# Side-chain swaps in a minibinder against a clostridial FMN reductase-like protein

The target was the NADPH-dependent FMN reductase-like domain-containing protein from Clostridia.

Target sequence: MPRITVLTGSPRMSGNTDMLADAFIVGAKGAGAEVTKISLADKKIHPCIDCQSCFRTKKCVYDDDMTAIYAQLAKTDILVLATPVYFYTFSAQIKAVLDRLHNPARKSFPIIGAALLAVCADSDPETFDPIKSTFSAICEYEGWLNVGCVTVDKVEHKGAIAGNKGLDLARDLGRIAASA

Starting binder sequence: METIYKLKVYEDGNQYVIAVKAIGSSSIDEFFIDEDFFEEFMKLAKFGEDTEITSDEFVELVKKIYKKIRE

The two are predicted to dock like this:
């Protein structure tokens, strides 16, 4: 039974990103996965300062909300990033976590795959091309299976994703991830 | 739950992209396979470029491909 961690990087709770992540979680839990959702909206995660201390200790010098995330990732098989697209890429909240994975402790994490759930207000689907390319590069570098990328455009206001068929796609991706 | 997806396959560099959209939606789910698995995908999919597929059929198709990749 895969252990799935969903990180939501929206700066606000209960928005379109959270709804897309929740649809994924319904699908994954319904298929028998153990799922942990972590919202980064209320987390204090200091950016990596490249001090190199973790290369000796495998512990970051900052004891902030990333400490619990490291602990959760150490028991995670599938990592899911749910994020709005800001300036063609991950939210600052998601990127701070990714940068803190510079810590070599990540090499002991049992992560074998990852999925992307992304939303944007723009109506041009090519808006997602840069984040999908970056996500694919991360998966390739880490040796993670790219489980899939659900993208939903035209959702700006809180709750705009309600009734959007992208929620069906996210639920089905959750069903897939539970078997990956 | 019989959501219907439109299935599209296209080449992107030396990979093949499998894209699905719910009919009438701009939302996309994309999967990438290399050439080594492309023939197996096309055999399992049994579909052409304009194929419609149910959500259950699509989920089972992708599960079979991922199981094959892990072997």
């Amino acid at each position: 039974m895969p252990r799935i961690t969903v990180l939501t990087g929206s700066p606000r709770m209960s928005g379109n990103t959270d709804m897309l992540a929740d649809a994924f979680i319904v699908g994954a839990k319904g298929a028998g996965a153990e799922v942990t959702k972590i919202s980064l909206a209320d987390k204090k995660i200091h950016p990596c300062i490249d001090c190199q201390s973790c290369f000796r200790t495998k512990k970051c010098v900052y004891d902030d909300d990333m400490t619990a995330i490291y602990a959760q990732l150490a028991k995670t098989d599938i990592l899911v990033l749910a994020t709005p697209v800001y300036f063609y890429t991950f939210s600052a909240q998601i990127k701070a976590v990714l940068d803190r994975l510079h810590n070599p402790a990540r090499k002991s994490f049992p992560i074998i795959g990852a999925a992307l759930l992304a939303v944007c207000a723009d109506s041009d689907p090519e808006t997602f091309d840069p984040i999908k390319s970056t996500f694919s590069a991360i998966c390739e570098y880490e040796g993670w299976l790219n489980v899939g990328c659900v993208t939903v455009d035209k959702v700006e206001h809180k709750g705009a994703i309600a009734g959007n068929k992208g929620l069906d796609l996210a639920r089905d991706l959750g069903r897939i991830a539970a078997s990956a | 739950m019989e959501t219907i997806y439109k299935l599209k396959v296209y080449e992107d560099g030396n990979q093949y992209v499998i894209a699905v959209k719910a009919i009438g939606s701009s939302s996309i789910d994309e999967f990438f396979i290399d050439e080594d698995f492309f023939e197996e995908f096309m055999k399992l999919a049994k579909f052409g470029e304009d194929t419609e597929i149910t959500s259950d059929e699509f989920v089972e198709l992708v599960k079979k491909i991922y199981k094959k990749i892990r072997e």

All structures and effects described here were computed, and none was measured in an experiment.

1. The first variant carried Ser25Thr, in a binder loop where the serine rested against the target's Lys165. The swap was predicted to be neutral, and the starting design remained the baseline. Threonine kept the same contact, so its extra methyl group apparently added little.

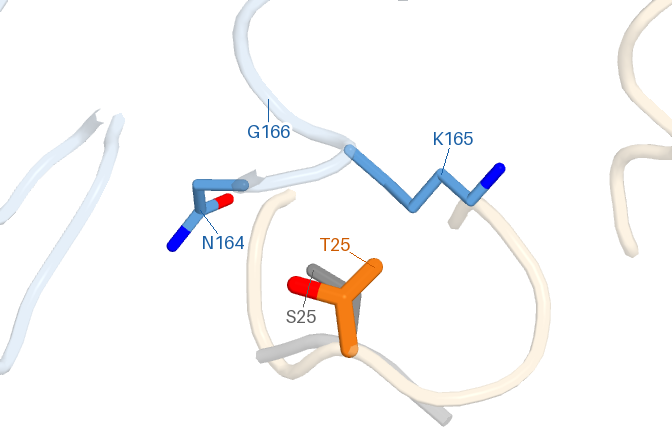
Ser25Thr beside target Asn164, Lys165 and Gly166, with the old side chain in gray, the new one in orange and the target's residues in blue. In every panel, a dashed line is a polar contact in that particular model; some don't hold up in repeat predictions, and the text doesn't count them.

2. Ile28Val shortened a side chain in the binder's third strand, at a position paired with target Thr151 by backbone hydrogen bonding. Predicted affinity stayed about level, and the swap was not kept. Valine preserved the pairing, although the binder's Phe31 lost touch with target Ile176 and its Tyr66 lost a hydrogen bond to the backbone of target Asn146. Both isoleucine and valine suit strands, which probably explains why either could support a main-chain contact.

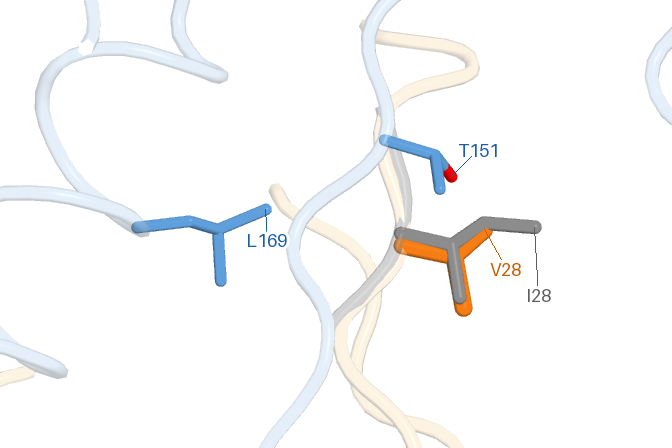
Ile28Val with target Thr151 and Leu169.

3. Tyr5His and Val59Ala were made together. Tyr5, in the binder's first strand, lay against target Leu169 and Asp172 and hydrogen-bonded to Asp172 and the backbone of Asp168. Val59, in the second helix, touched target Asp172, Arg175 and Ile176. This variant was predicted to bind worse and was dropped. It could not be placed reliably on the target, so its contacts were unknown. Histidine lacks tyrosine's reach and alanine fills less space than valine, so either swap could have loosened the hold on the target's helix.

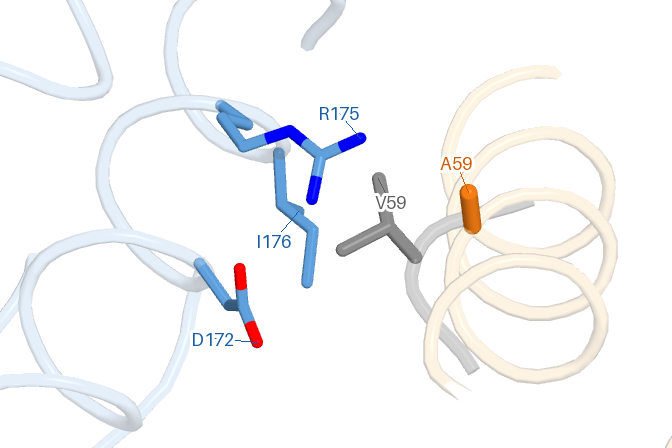
Val59Ala near target Asp172, Arg175 and Ile176, with the variant laid onto the earlier design's pose.

4. The next variant combined Asp29Ala and Lys63Arg. Asp29, in the third strand, sat against target Val150 and Leu169, while Lys63, in the second helix, leaned on target Ser179. Predicted affinity rose sharply, and this variant became the baseline. Ala29 kept the contact with Leu169. Arg63 hydrogen-bonded to Ser179 and to the backbone of target Arg175, despite coming close to that residue's positive charge. Removing a carboxylate from a nonpolar patch probably avoided the cost of stripping away its water, and arginine offered more hydrogen-bond donors than lysine. The gain could not be divided between the two swaps.

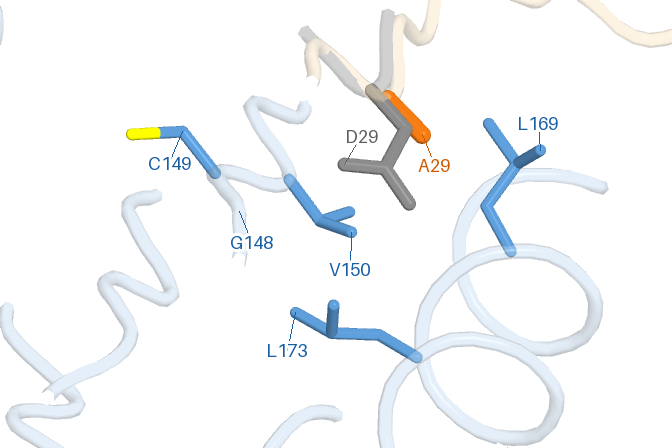
Asp29Ala with target Gly148, Cys149, Val150, Leu169 and Leu173.

5. Arg63Asp and Arg70Ile replaced two arginines of the binder's second helix. Arg63 bonded to target Ser179 and the Arg175 backbone, and Arg70 to the backbone of target Ser179 and Ala180. The pair was predicted to destabilize the complex severely and was discarded. Asp63 retained only a hydrogen bond to Ser179, and Ile70 made no lasting contact. The binder's Phe31 and Tyr66 also lost contacts, while Thr3, Val20 and Ala22 gained some. Aspartate is short and cannot donate a hydrogen bond to a backbone carbonyl, which may have mattered, but its effect was not separated from that of Ile70.

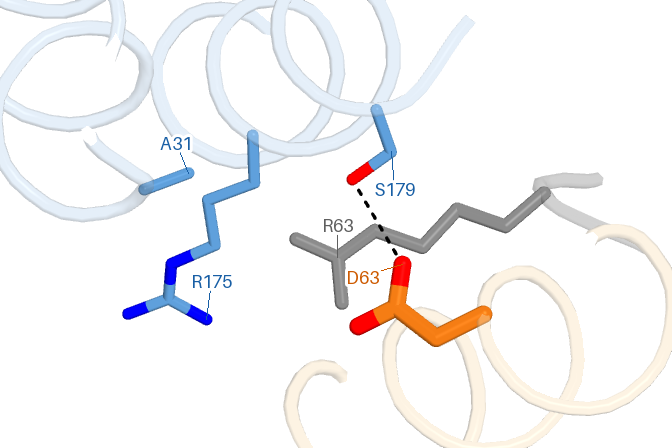
Arg63Asp with target Ala31, Arg175 and Ser179.

6. Arg70Gln was tried alone, replacing the side chain that reached the backbone of target Ser179 and Ala180. It was predicted to weaken binding, so the baseline stood. Gln70 had no persistent contact with the target, and the binder's Arg63 lost its bond to the backbone of target Arg175. The cost may have come from this wider change along the helix, and did not by itself show that position 70 needed arginine.

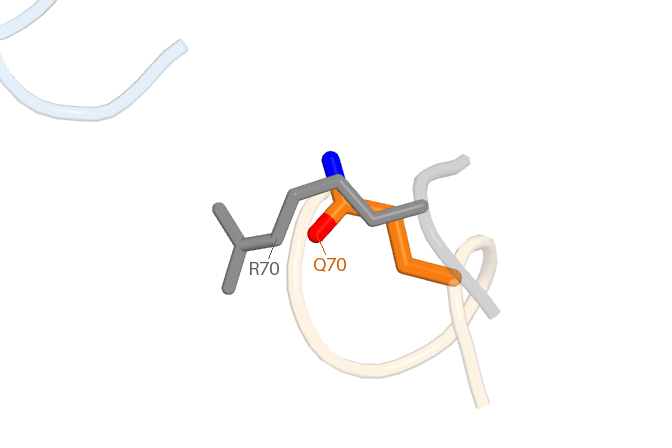
Arg70Gln, with the old binder laid onto the new pose and no target residue near enough to be drawn.

7. Ala22Pro and Phe31Tyr altered the second and third strands. Ala22 touched target Lys165, and Phe31 lay across target Val147, Gly148, Leu173 and Ile176. The variant was predicted to bind better, and both swaps entered the baseline. Pro22 reached Leu169 as well as Lys165, and Tyr31 kept the phenylalanine's contacts except for Val147. The binder's Thr3 settled against target Asp168, while Ser25, Arg63 and Tyr66 each gave up a contact. Proline's ring plausibly covered more of the nonpolar Leu169, although the tyrosine may also have contributed.

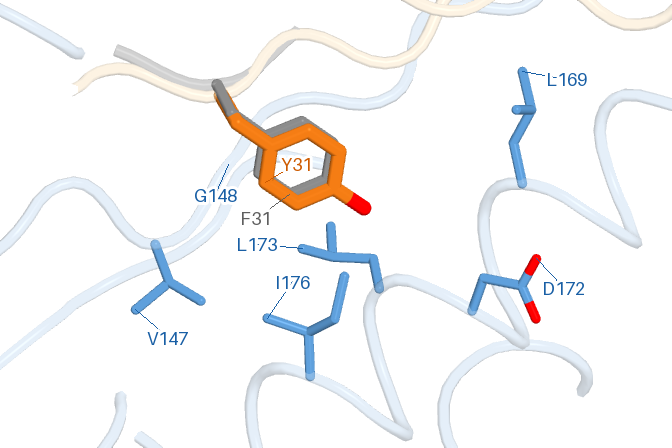
Phe31Tyr with target Val147, Gly148, Leu169, Asp172, Leu173 and Ile176.

8. Ala29Asn was paired with Phe58Met. Ala29 touched target Leu169, and Phe58, in the second helix, only grazed target Ile176. Predicted affinity fell steeply, and neither swap was kept. Asn29 touched target Gly148 and Cys149 and bonded to the Cys149 backbone, while Met58 met target Asp172 and Ile176. Despite these and other gains, the binder lost Ile28's backbone pairing with target Thr151, Glu30's salt bridge to target Lys132 and Ser27's bond to target Asn164. Asparagine may have disturbed the strand pairing by competing for the target's backbone, though a role for Met58 could not be excluded.

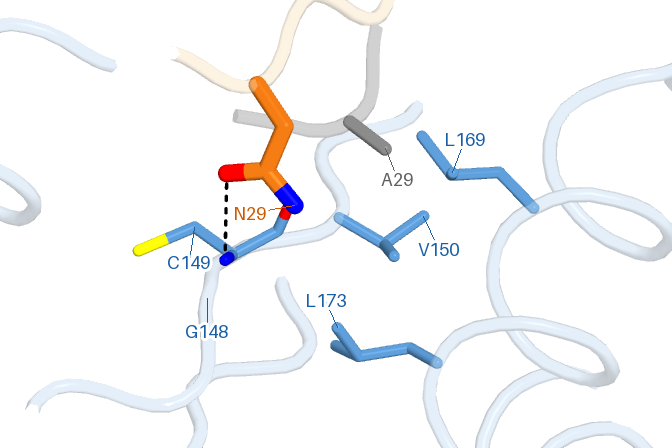
Ala29Asn with target Gly148, Cys149, Val150, Leu169 and Leu173.

9. Ser27Gly and Tyr66Trp came next. Ser27, in the loop before the third strand, touched target Val152 and bonded to Asn164. Tyr66, in the second helix, lay on target Val147, Ile176 and Ala180 and bonded to the Val147 backbone. The combination was predicted to leave binding about the same, and the baseline was unchanged. Gly27 merely brushed the target, and Trp66 lay on Ile176, Ser179 and Ala180 without the hydrogen bond. The binder's Ser26 lost its bond to target Asp153, but Ser25 formed new ones to target Asn164 and Lys165, so gains may have offset losses.

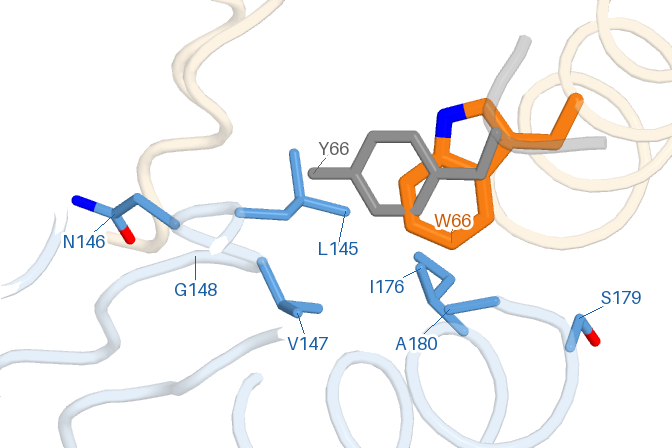
Tyr66Trp with target Leu145, Asn146, Val147, Gly148, Ile176, Ser179 and Ala180.

10. Ala29Trp put the largest side chain where a methyl group had rested on target Leu169. The swap was predicted to be strongly deleterious and was rejected. Trp29 touched Leu169 and Gly148 and bonded to the backbone of Val147 on the target, and new contacts appeared elsewhere. However, the binder's Glu30 lost its backbone pairing with target Cys149, and Tyr31 came off target Leu173 and Ile176. The indole probably did not fit and pushed its neighbors out of place.

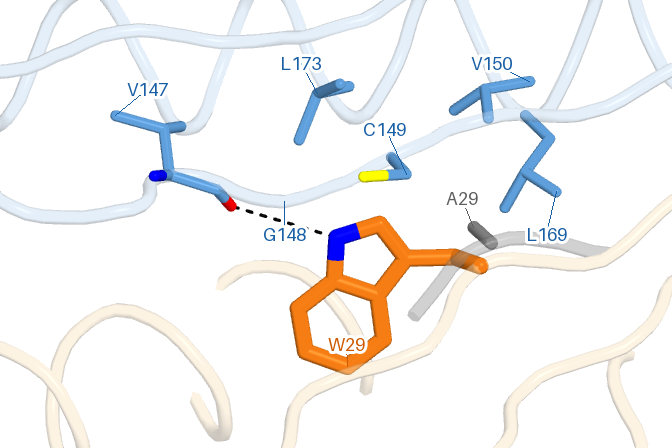
Ala29Trp with target Val147, Gly148, Cys149, Val150, Leu169 and Leu173.

11. Gly48Lys added a charged side chain to a binder loop, at a position with no regular contact with the target. Predicted affinity was essentially unchanged, and the glycine stayed. Lys48 made no lasting contact either, presumably because it lay away from the interface.

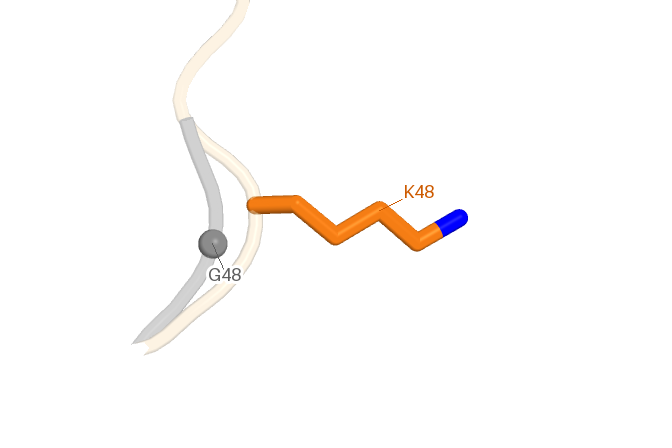
Gly48Lys, with no target residue near enough to be drawn.

12. Pro22Ile and Val59Ile introduced two isoleucines. Pro22 touched target Lys165 and Leu169, and Val59 touched target Asp172, Arg175 and Ile176. The variant was predicted to bind worse than the baseline and was set aside. Each isoleucine kept its predecessor's partners, but the binder's Thr3 and Tyr5 lost their hydrogen bonds to target Asp168. Extra bulk at either site may have nudged the first strand away from the target's helix.

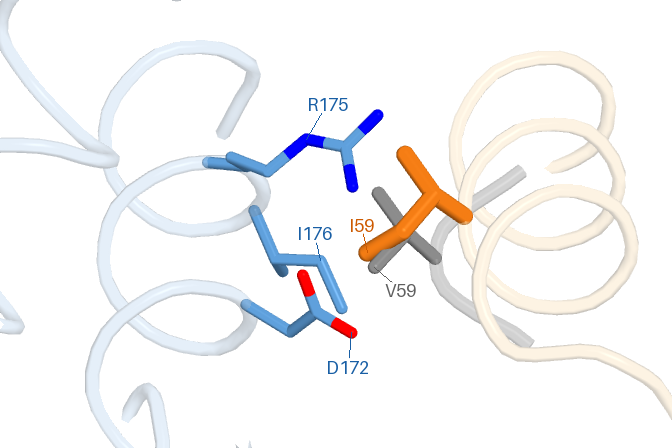
Val59Ile with target Asp172, Arg175 and Ile176.

13. Arg70Ala removed the side chain that touched target Ala180 and bonded to the backbone of Ser179 and Ala180. The predicted effect was neutral, and the baseline kept its arginine. Ala70 made no stable contact, while the binder's Tyr31 gained a bond to the backbone of target Leu173 and Phe32 reached target Gly148. Arg70's own bonds therefore seemed dispensable here. Glutamine had been tested on an earlier baseline, and the contacts did not clearly explain why the two replacements fared differently.

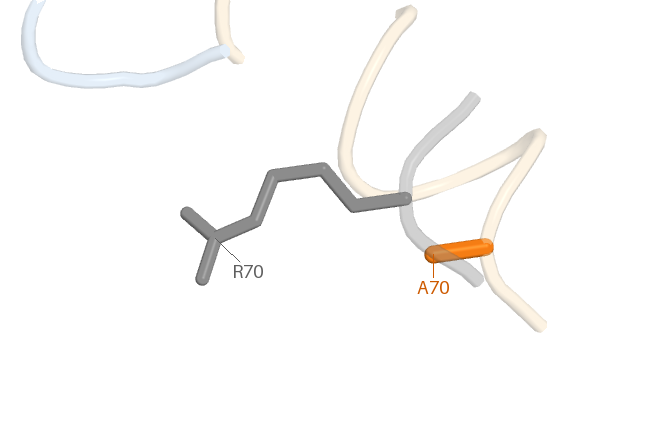
Arg70Ala, with the old binder laid onto the new pose and no target residue near enough to be drawn.

14. Val20Ile and Ala29Met enlarged two binder residues near target Leu169, which Val20 skimmed from the second strand and Ala29 touched from the third. Together they were predicted to weaken binding, and they were not carried forward. Ile20 still only skimmed Leu169, whereas Met29 spread over target Val150, Leu169, Asp172 and Leu173. The binder's Tyr31 lost target Leu173, Phe32 lost target Cys149, and Arg70 no longer leaned on target Ala180. Crowding at position 29 would fit the tryptophan result, although Ile20 was not tested separately.

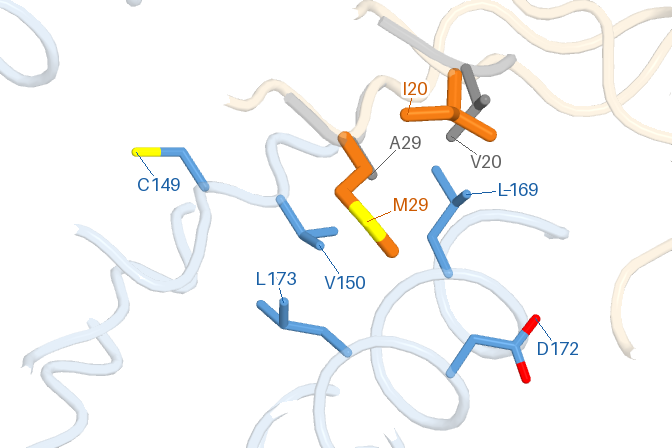
Ala29Met and Val20Ile with target Cys149, Val150, Leu169, Asp172 and Leu173.

15. Val62Met lengthened a side chain in the second helix that lay against target Ile176. The swap was predicted to stabilize the complex, and the variant became the baseline. Met62 had the same partner. The binder's Arg63 regained its bond to the backbone of target Arg175 and Tyr66 reached target Ser179, while Arg70 let go of target Ala180. Methionine is flexible and favors helices more than valine does, so it may have fitted around Ile176 more closely and seated the helix better.

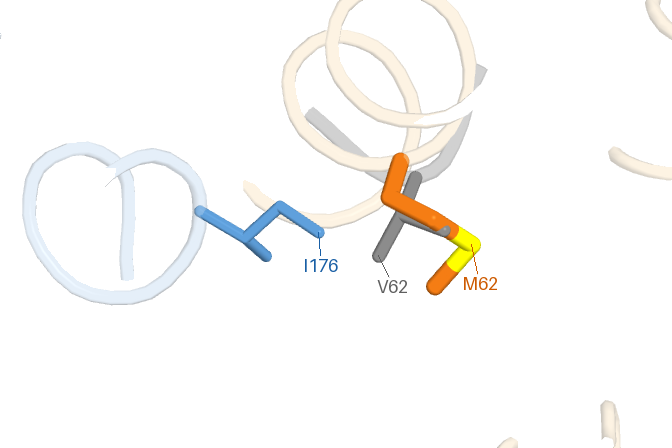
Val62Met with target Ile176.

16. Val20Thr was combined with Phe32Thr. Val20 lightly touched target Leu169, and Phe32, in the third strand, rested on target Asn146. The variant was predicted to bind about as well as the baseline and did not replace it. Both threonines made only glancing contact with those same partners. The binder's Tyr31 gained target Gly148, and Tyr66 lost target Ser179. Positions 20 and 32 probably contributed little to the interface.

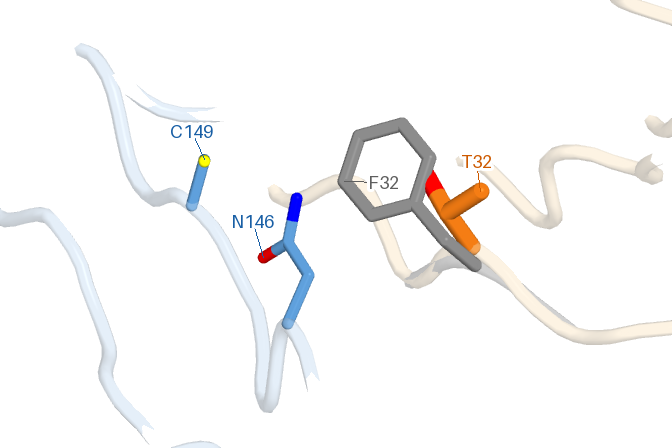
Phe32Thr with target Asn146 and Cys149.

17. Val20Thr was also paired with Ser27Ala. Val20 sat at the fringe of target Leu169, and Ser27 touched target Val152 and bonded to Asn164. The swaps were predicted to be neutral and were not adopted. Thr20 remained marginal, and Ala27 kept the Val152 contact without the hydrogen bond. As the glycine variant had suggested, that bond seemed to be worth little, perhaps because water could take its place.

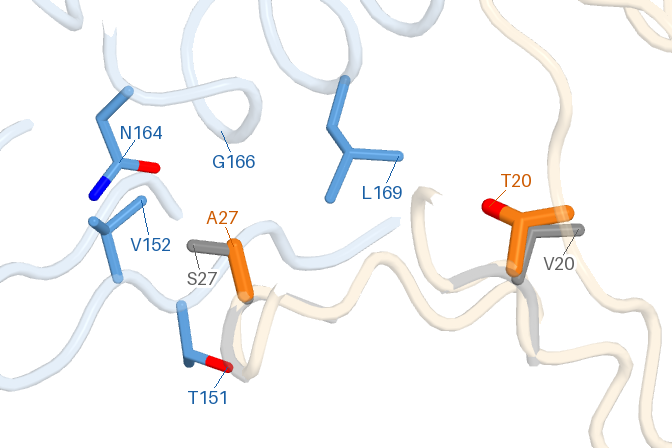
Ser27Ala and Val20Thr with target Thr151, Val152, Asn164, Gly166 and Leu169.

The best design overall was variant 15, which carried Ala22Pro, Asp29Ala, Phe31Tyr, Val62Met and Lys63Arg. It was predicted to bind far better than the starting design, and its interface was modelled with confidence.

Final binder sequence: METIYKLKVYEDGNQYVIAVKPIGSSSIAEYFIDEDFFEEFMKLAKFGEDTEITSDEFVELMRKIYKKIRE

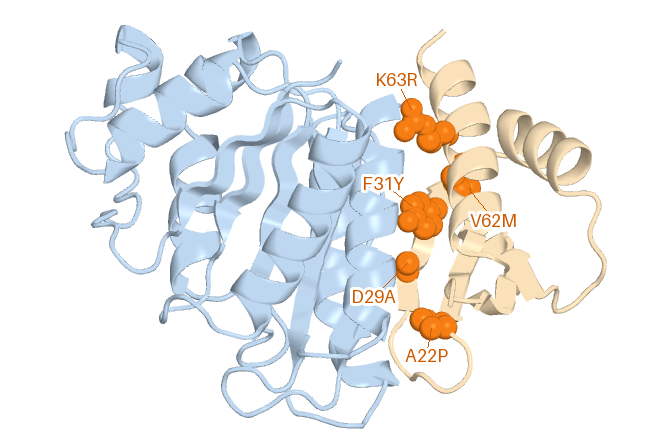
The whole final complex, with the target in pale blue, the binder in pale orange and the side chains that differ from the start as orange spheres.

Taken together, the predictions favored a binder that paired with the target's strand at Cys149 and Thr151 and covered the neighboring helix around Leu169, Leu173 and Ile176. The pairing came from the backbones of binder residues 28 and 30, with Glu30 adding a salt bridge to target Lys132. Between them, position 29 did best with a small nonpolar side chain, alanine. Over the target's helix, the favored design placed proline at 22 against Leu169, an aromatic ring at 31 against Leu173 and Ile176, and valine at 59 and methionine at 62 against Ile176. Of these, only the methionine's predicted benefit was shown by a single swap.

Polar contacts bordered this patch. The binder's Thr3 and Tyr5 bonded to target Asp168, with Tyr5 also reaching Asp172. Asp56 paired with target Arg175, Arg63 bonded to target Ser179 and the Arg175 backbone, and Tyr66 bonded to the backbone of target Val147. Binder positions 20, 25, 27, 32 and 48 tolerated changes, and position 70 gave mixed results.

The predictions argued most clearly against bulk at position 29. From combined swaps, and so less firmly, they also disfavored a polar or charged residue there, histidine at 5, isoleucine at 22, alanine or isoleucine at 59, and aspartate at 63. New contacts did not raise predicted affinity when they came at the expense of the strand pairing.